# Mutating a minibinder against a bacterial deaminase

A leucine on a surface helix is the landmark of this site on bacterial 2-iminobutanoate/2-iminopropanoate deaminase. With a nearby isoleucine, it forms a hydrophobic patch bordered by polar and charged residues, and a 72-residue minibinder lays its strands across it.

Target: MSKMISKATSKTAFTNLSKAFLISICALGFTVSATAAPEKTSTHTHHAATMTKSSPVFLGDGGSYPFSEAVRVGDTLYMSGQIGFKDGKLVKGGVKAEAKQTMDNINITLLKYGYQKSDIVKCMVMLTDMDDFNDFNKIYKAELAKPYPVRSAFGVAELAAGASVEVECIAVK

Starting binder: MDEKLELDGLTLTFVGPEFRNPRDGDLYRVAIVEDPDDPDLEARARALDVPGYDVEIAYKAGDRVFMLLRKK

Here is the predicted structure of the unmutated complex.
């Protein structure tokens, strides 16, 4: 009679938002998973598959700022959003100049951590004035490789340092 | 101010100092080449013989070529 611990886990909880929760629940008598379960039976088969866990690697300190330049998890690179900064200052020239510098900063960060523009799979674009969208898109398209990454683009009230655009991208290799 | 190097009629602008790649332990540097009127810029940049470096990556984005240089 199998004991049903029907996982009392909803799928949502199972997606590990509550790994600690699951463990707590299982602690009620079912740390089984914890391999209190024996290695079943057969011998080698338990060792045949190696599960590689990818711990985050935090890359680049922000100096006095509370964020990393990027975080790598396995083959995936999560980059902080970029604005049109060069040498610690926002470039002059409005959204066109800022967009070019923003995308340059993304390319520099990619190369610094072993990626390139063809590895970009997702970007999020924030503009303080959606009337700039077409001008931004011309620059954005020229800076990326086809096929283009997935994207969200939207208006925001303000960005740090008075920037007109910010772009955050994710890369996978 | 960024350090520059002239090679084969191209100007390389180095972006920041050398850095160590934690995956292989080697030293690398980023450089950019600009010439908006050169249709062959990417191929020319990739083929540059940069003193002290191998060109690991070179690709065009916008009107620039971004380069990753690996120290020999």
């Amino acid at each position: 009679m199998s004991k049903m611990i029907s996982k009392a886990t909803s799928k949502t909880a199972f997606t590990n938002l509550s790994k600690a929760f699951l463990i707590s629940i299982c602690a009620l008598g079912f740390t089984v998973s914890a391999t209190a379960a024996p290695e079943k039976t057969s011998t080698h088969t338990h060792h045949a598959a190696t599960m590689t866990k990818s711990s985050p690697v935090f890359l680049g300190d922000g100096g006095s700022y509370p964020f990393s330049e990027a975080v790598r998890v396995g083959d995936t690179l999560y980059m902080s959003g970029q604005i049109g900064f060069k040498d610690g200052k926002l470039v002059k020239g409005g959204v066109k100049a800022e967009a070019k510098q923003t995308m340059d900063n993304i390319n520099i960060t990619l190369l610094k951590y072993g990626y390139q523009k063809s590895d970009i799979v997702k970007c999020m674009v924030m503009l303080t004035d959606m009337d700039d969208f077409n001008d931004f898109n011309k620059i954005y398209k020229a800076e990326l490789a086809k096929p283009y990454p997935v994207r969200s683009a939207f208006g925001v009230a303000e960005l740090a340092a008075g920037a007109s655009v910010e772009v955050e991208c994710i890369a996978v290799k | 101010m960024d350090e520059k190097l002239e090679l084969d009629g191209l100007t390389l602008t180095f972006v920041g100092p050398e850095f160590r790649n934690p995956r292989d332990g080697d030293l690398y540097r980023v450089a950019i080449v600009e010439d908006p009127d050169d249709p062959d810029l990417e191929a020319r940049a990739r083929a540059l013989d940069v003193p002290g470096y191998d060109v690991e990556i070179a690709y065009k984005a916008g009107d620039r070529v971004f380069m990753l240089l690996r120290k020999k």

All structures and binding changes here come from computation, and none was measured in an experiment. Each step mutates the parent, meaning the best design so far.

## Y59->Q

The binder's Y59, on strand 5, lies against target N107, L111, Q116 and K117, hydrogen bonding to N107 and the K117 backbone. Glutamine gives a predicted loss and is dropped. The variant has no reliable pose, but an amide probably cannot match the ring's reach and packing surface.

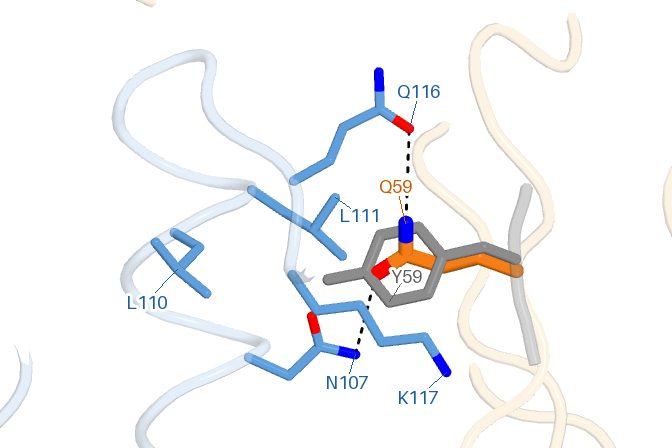
Y59->Q near target N107, L111, Q116 and K117, with the old side chain gray, the new one orange and target residues blue. These views use one predicted model apiece and draw its polar contacts as dashes; some don't hold up in repeat predictions, and the text doesn't count them.

## A61->R

Further along strand 5, A61 touches target E143. The predicted loss with arginine is large, so alanine stays. A salt bridge might seem plausible, but the binder can no longer be placed with confidence. The long side chain may not fit where its neighbors K60 and G62 make backbone hydrogen bonds to the target.

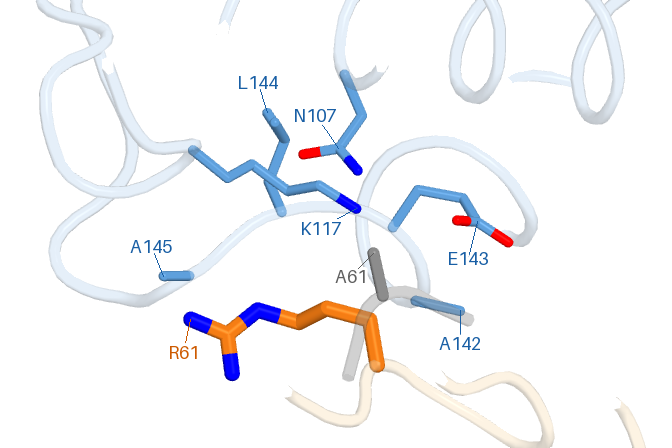
A61->R with target N107, K117, A142 and E143.

## P36->A

P36 sits in a binder loop with no lasting target contact. Alanine leaves predicted binding about level, and the parent stands. It makes no contact either, which likely explains the indifference.

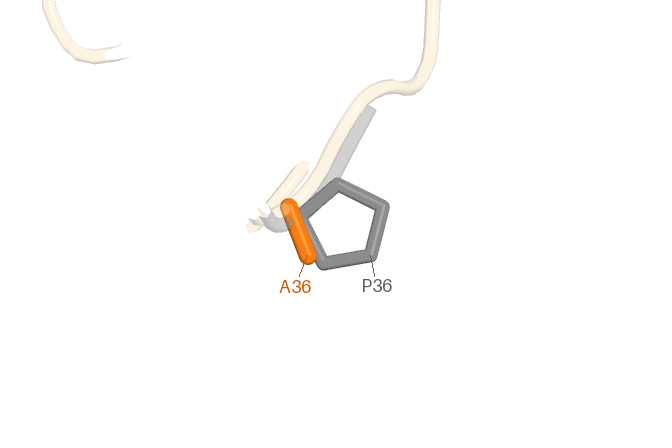
P36->A, with no target residue close enough to draw.

## P22->E

P22 is another loop proline without a consistent partner on the target. Glutamate brings a predicted gain and is carried forward. E22 forms a salt bridge with target R72, which may also offset the repulsion between R72 and the binder's R23.

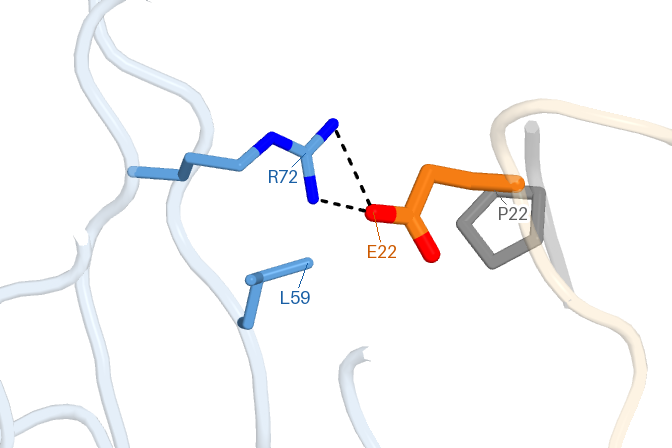
P22->E beside target L59 and R72.

## F66->Q

From strand 6, F66 rests on D104, N107 and I108 of the target helix. A large predicted loss follows, and glutamine is rejected. No dependable pose emerges; presumably a flexible polar side chain cannot replace the ring's broad cover of the helix.

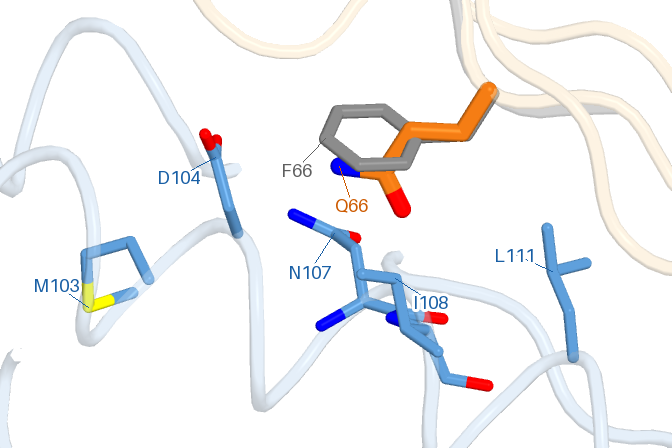
F66->Q laid onto the parent's pose, near target D104, N107 and I108.

## P17->E

The binder's loop residue P17 has no regular contact with the target. The prediction hardly moves with glutamate, so proline remains. Unlike E22, E17 finds no partner, suggesting that extra negative charge alone is not enough.

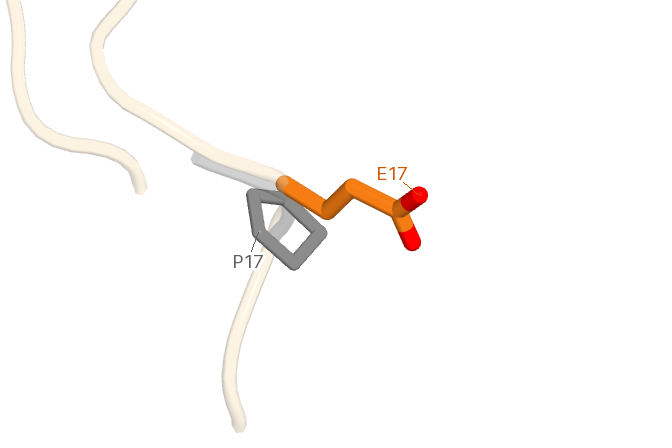
P17->E, with no target residue in drawing range.

## Y59->T

This step returns to the tyrosine spanning target N107, L111, Q116 and K117. Threonine is a predicted loss and is not kept. It only grazes Q116, and the binder shifts: I57 reaches target Q116, but V30 and I32 leave target I108, and A61 leaves target E143. As with glutamine, the missing ring is the likely cause.

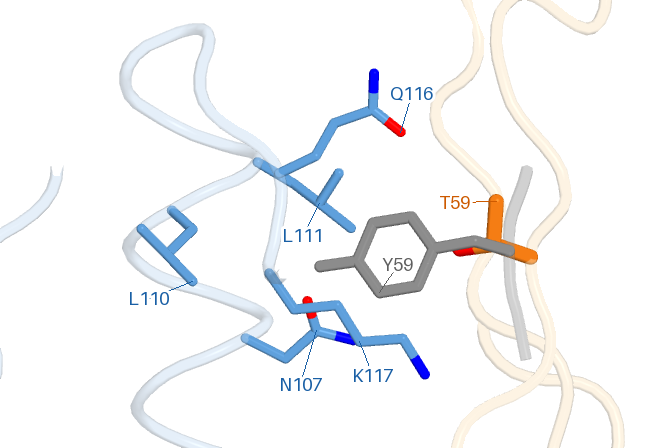
Y59->T among target N107, L111, Q116 and K117.

## R23->Q

The binder's loop residue R23 leans on target R72 despite their shared positive charge. Predicted binding is essentially unchanged, and the parent is retained. Q23 keeps the packing without the repulsion, so that repulsion seems to cost little, at least with E22 alongside.

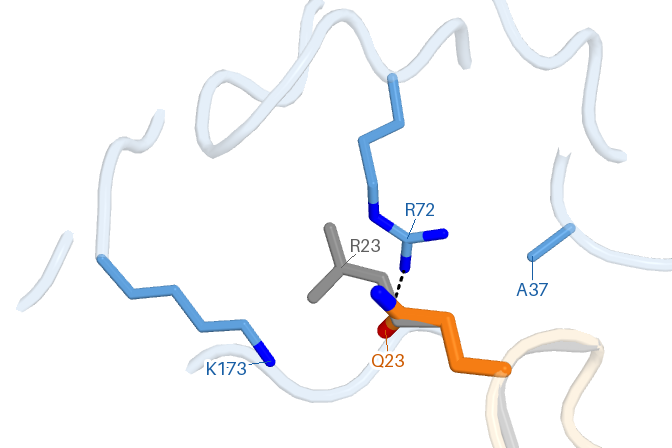
R23->Q near target R72, with the parent laid onto the new pose.

## R64->E

On strand 6, R64 packs against target D104 and forms a salt bridge with it, while sitting near the positive target K100. Reversing the charge causes a large predicted loss, so arginine stays. E64 pairs with K100 but faces the negative D104, the pose moves, and the binder's D63 loses its own bridge to K100. The new pair apparently cannot repay what it displaces.

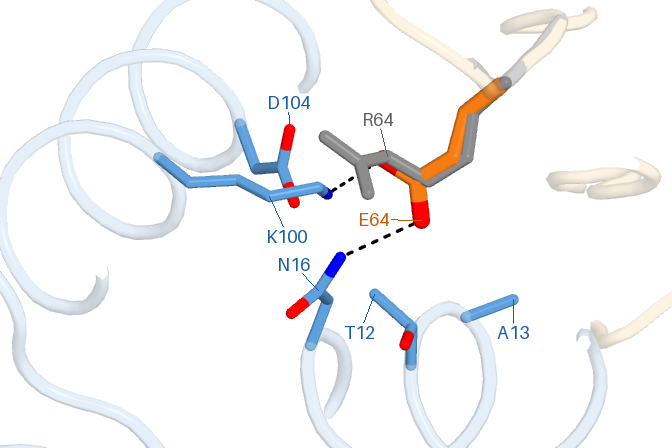
R64->E near target K100 and D104, with the parent laid onto the new pose.

## V15->P

V15, in a binder loop, contacts target I108. Proline yields a predicted gain and joins E22 in the parent. P15 still touches I108, and salt bridges appear elsewhere, from binder D2 to target K86 and from binder E34 to target K100. Proline's restricted backbone may settle the binder in a way that brings these charges together.

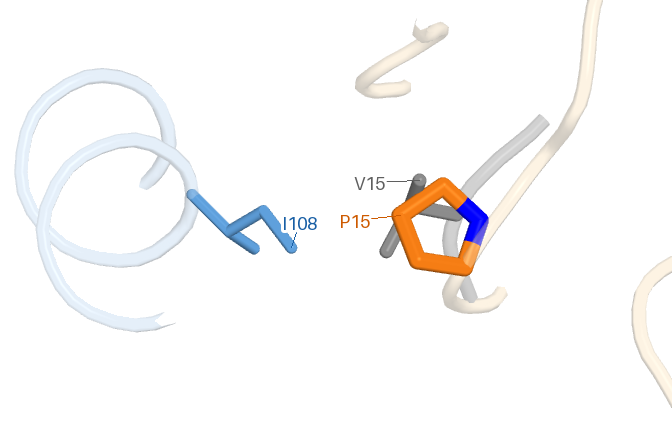
V15->P against target I108.

## R64->N

In this parent, R64 lies along target K100 and D104 and forms salt bridges with target D104 and E143. Asparagine is discarded after a large predicted loss, with its pose uncertain. Since both neutral and acidic replacements fare badly, arginine's length and positive charge probably matter more than any repulsion from K100.

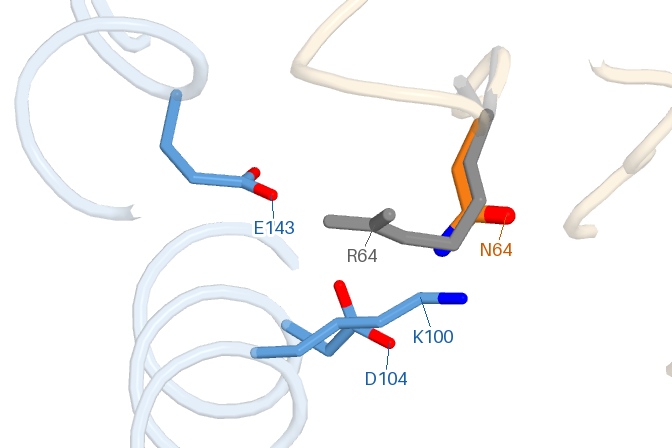
R64->N laid onto the parent's pose, near target K100, D104 and E143.

## P17->E alongside P15

P17 still lacks a stable target contact, and glutamate is now tried with proline at position 15. The result is neither a predicted gain nor a loss, and it is not adopted. E17 again engages nothing. The binder's F66 slips off target I108, without evident cost.

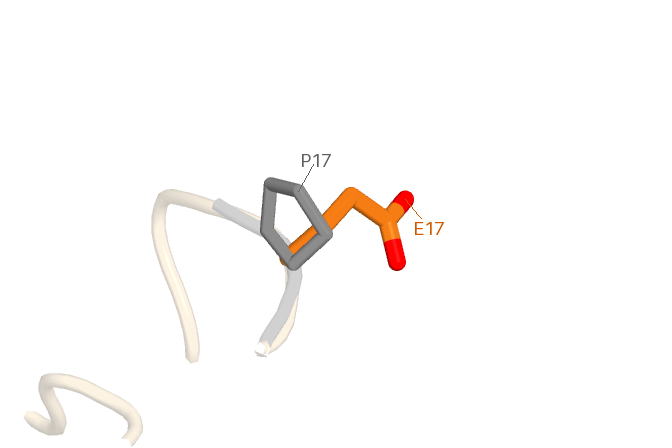
P17->E, with no target residue near enough to show.

## V30->L

V30 on strand 4 meets the landmark leucine, target L111. Enlarging it produces a predicted loss, so valine is kept. L30 touches both I108 and L111, while the binder's F66 picks up L111 and its L68 lets go. The added bulk may disturb a cluster that already fits closely.

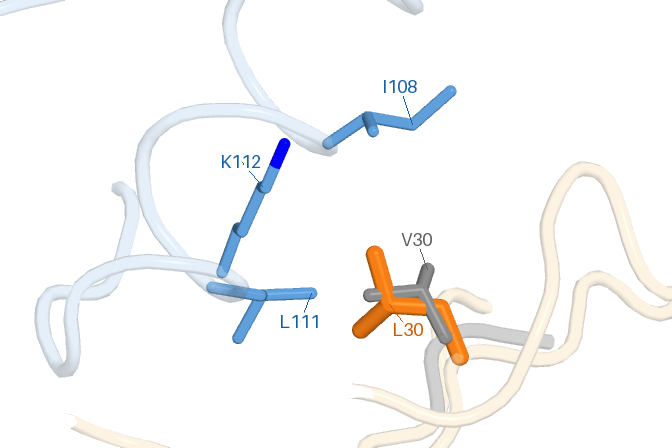
V30->L with target I108, L111 and K112.

## F19->Y

The ring of F19, on strand 3, lies against target K112. Adding a hydroxyl leads to a predicted loss, and the parent stands. Y19 keeps the packing and hydrogen bonds to the K112 backbone, while binder E22 gains contact with target L59. These contacts do not explain the loss.

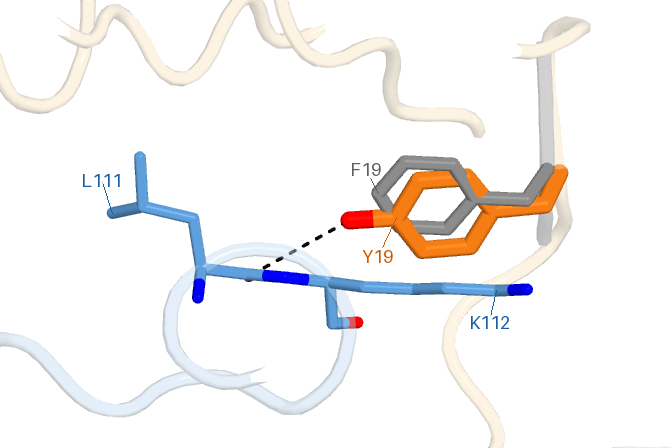
F19->Y beside target L111 and K112.

## V55->I

V55 belongs to strand 5 but has no persistent target contact. Isoleucine makes little difference to the prediction and is left behind. It does not engage the target either, so the extra carbon presumably has nothing to add.

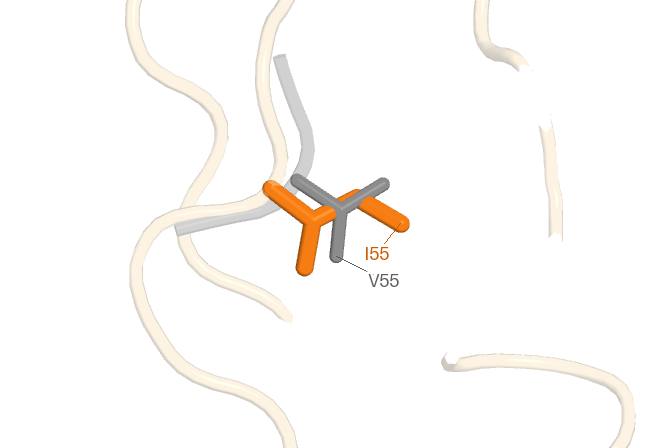
V55->I, with no target residue close enough to appear.

## I57->K

Also on strand 5, I57 presses on target L111. Predicted binding holds about steady with lysine, and isoleucine stays. K57 still touches L111, and it packs against and hydrogen bonds to target Q116. Elsewhere, binder E22 reaches target L59, and binder R23 loses a hydrogen bond to the target's G74 backbone. Lysine's hydrocarbon stem can probably stand in for isoleucine because its charged tip reaches the polar rim.

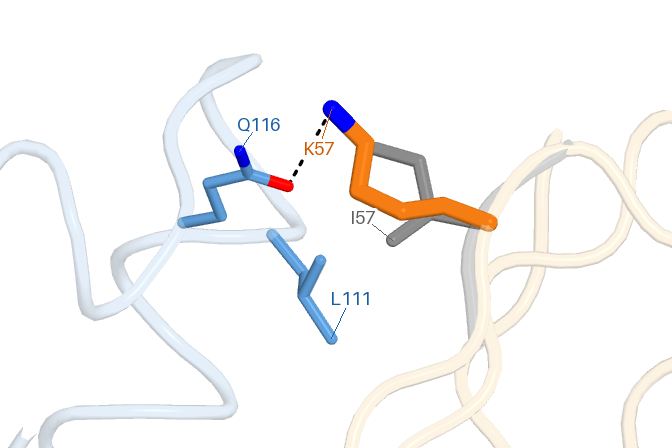
I57->K with target L111 and Q116.

## F66->W

Here the phenylalanine covering target D104, N107 and I108 becomes a bigger aromatic. The outcome is a large predicted loss, and the mutation is dropped. W66 keeps those partners, the binder's P15 backbone hydrogen bonds to target K86, and E22 touches target L59. However, binder I32, E34 and I57 lose target I108, K100 and L111, respectively. The larger ring may wedge these residues away from the helix.

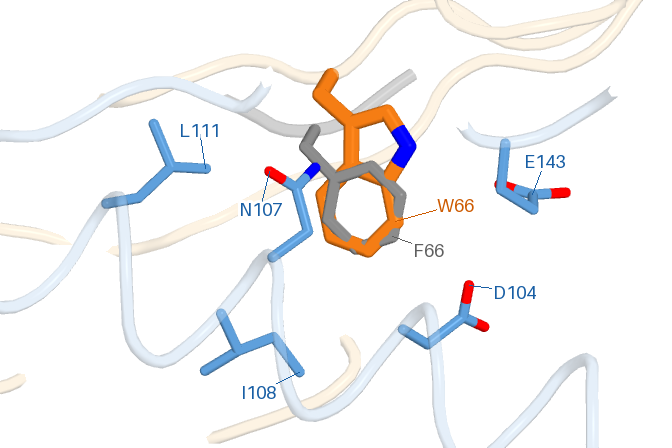
F66->W among target D104, N107, I108 and L111.

## The resulting design

The best design carries P22->E and V15->P. Together they give a large predicted gain over the start, with moderate confidence in the modelled interface.

Final binder: MDEKLELDGLTLTFPGPEFRNERDGDLYRVAIVEDPDDPDLEARARALDVPGYDVEIAYKAGDRVFMLLRKK

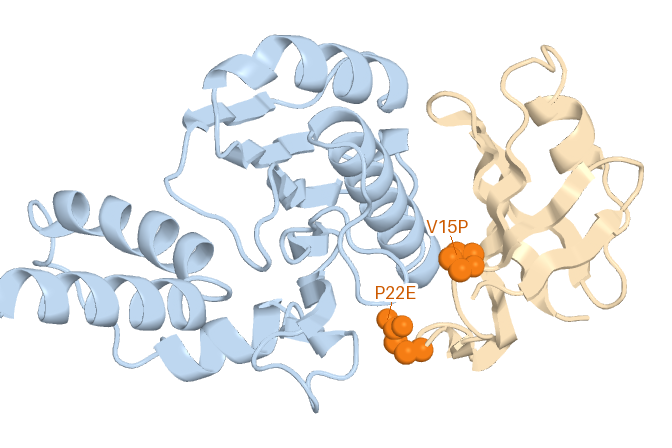
The whole final complex, with the target pale blue, the binder pale orange and the mutated side chains as orange spheres.

## What this target wants

The predictions favor a closely fitted hydrophobic surface over target I108 and L111. On the binder, that means phenylalanine at 66, tyrosine at 59 and valine at 30, supported by I32 and L68. Position 57 tolerates lysine, while 61 does much better with alanine than arginine, and 19 prefers phenylalanine to tyrosine.

Around that core, they favor arginine at 64 facing target D104 and E143, glutamate at 22 facing target R72, and proline at 15, which comes with added salt bridges to target K86 and K100.

They disfavor extra bulk at 30, 61 and 66, removing the rings at 59 and 66, and giving up R64. Mutations at 17, 36 and 55, which make no lasting contact with the target, offer no predicted benefit.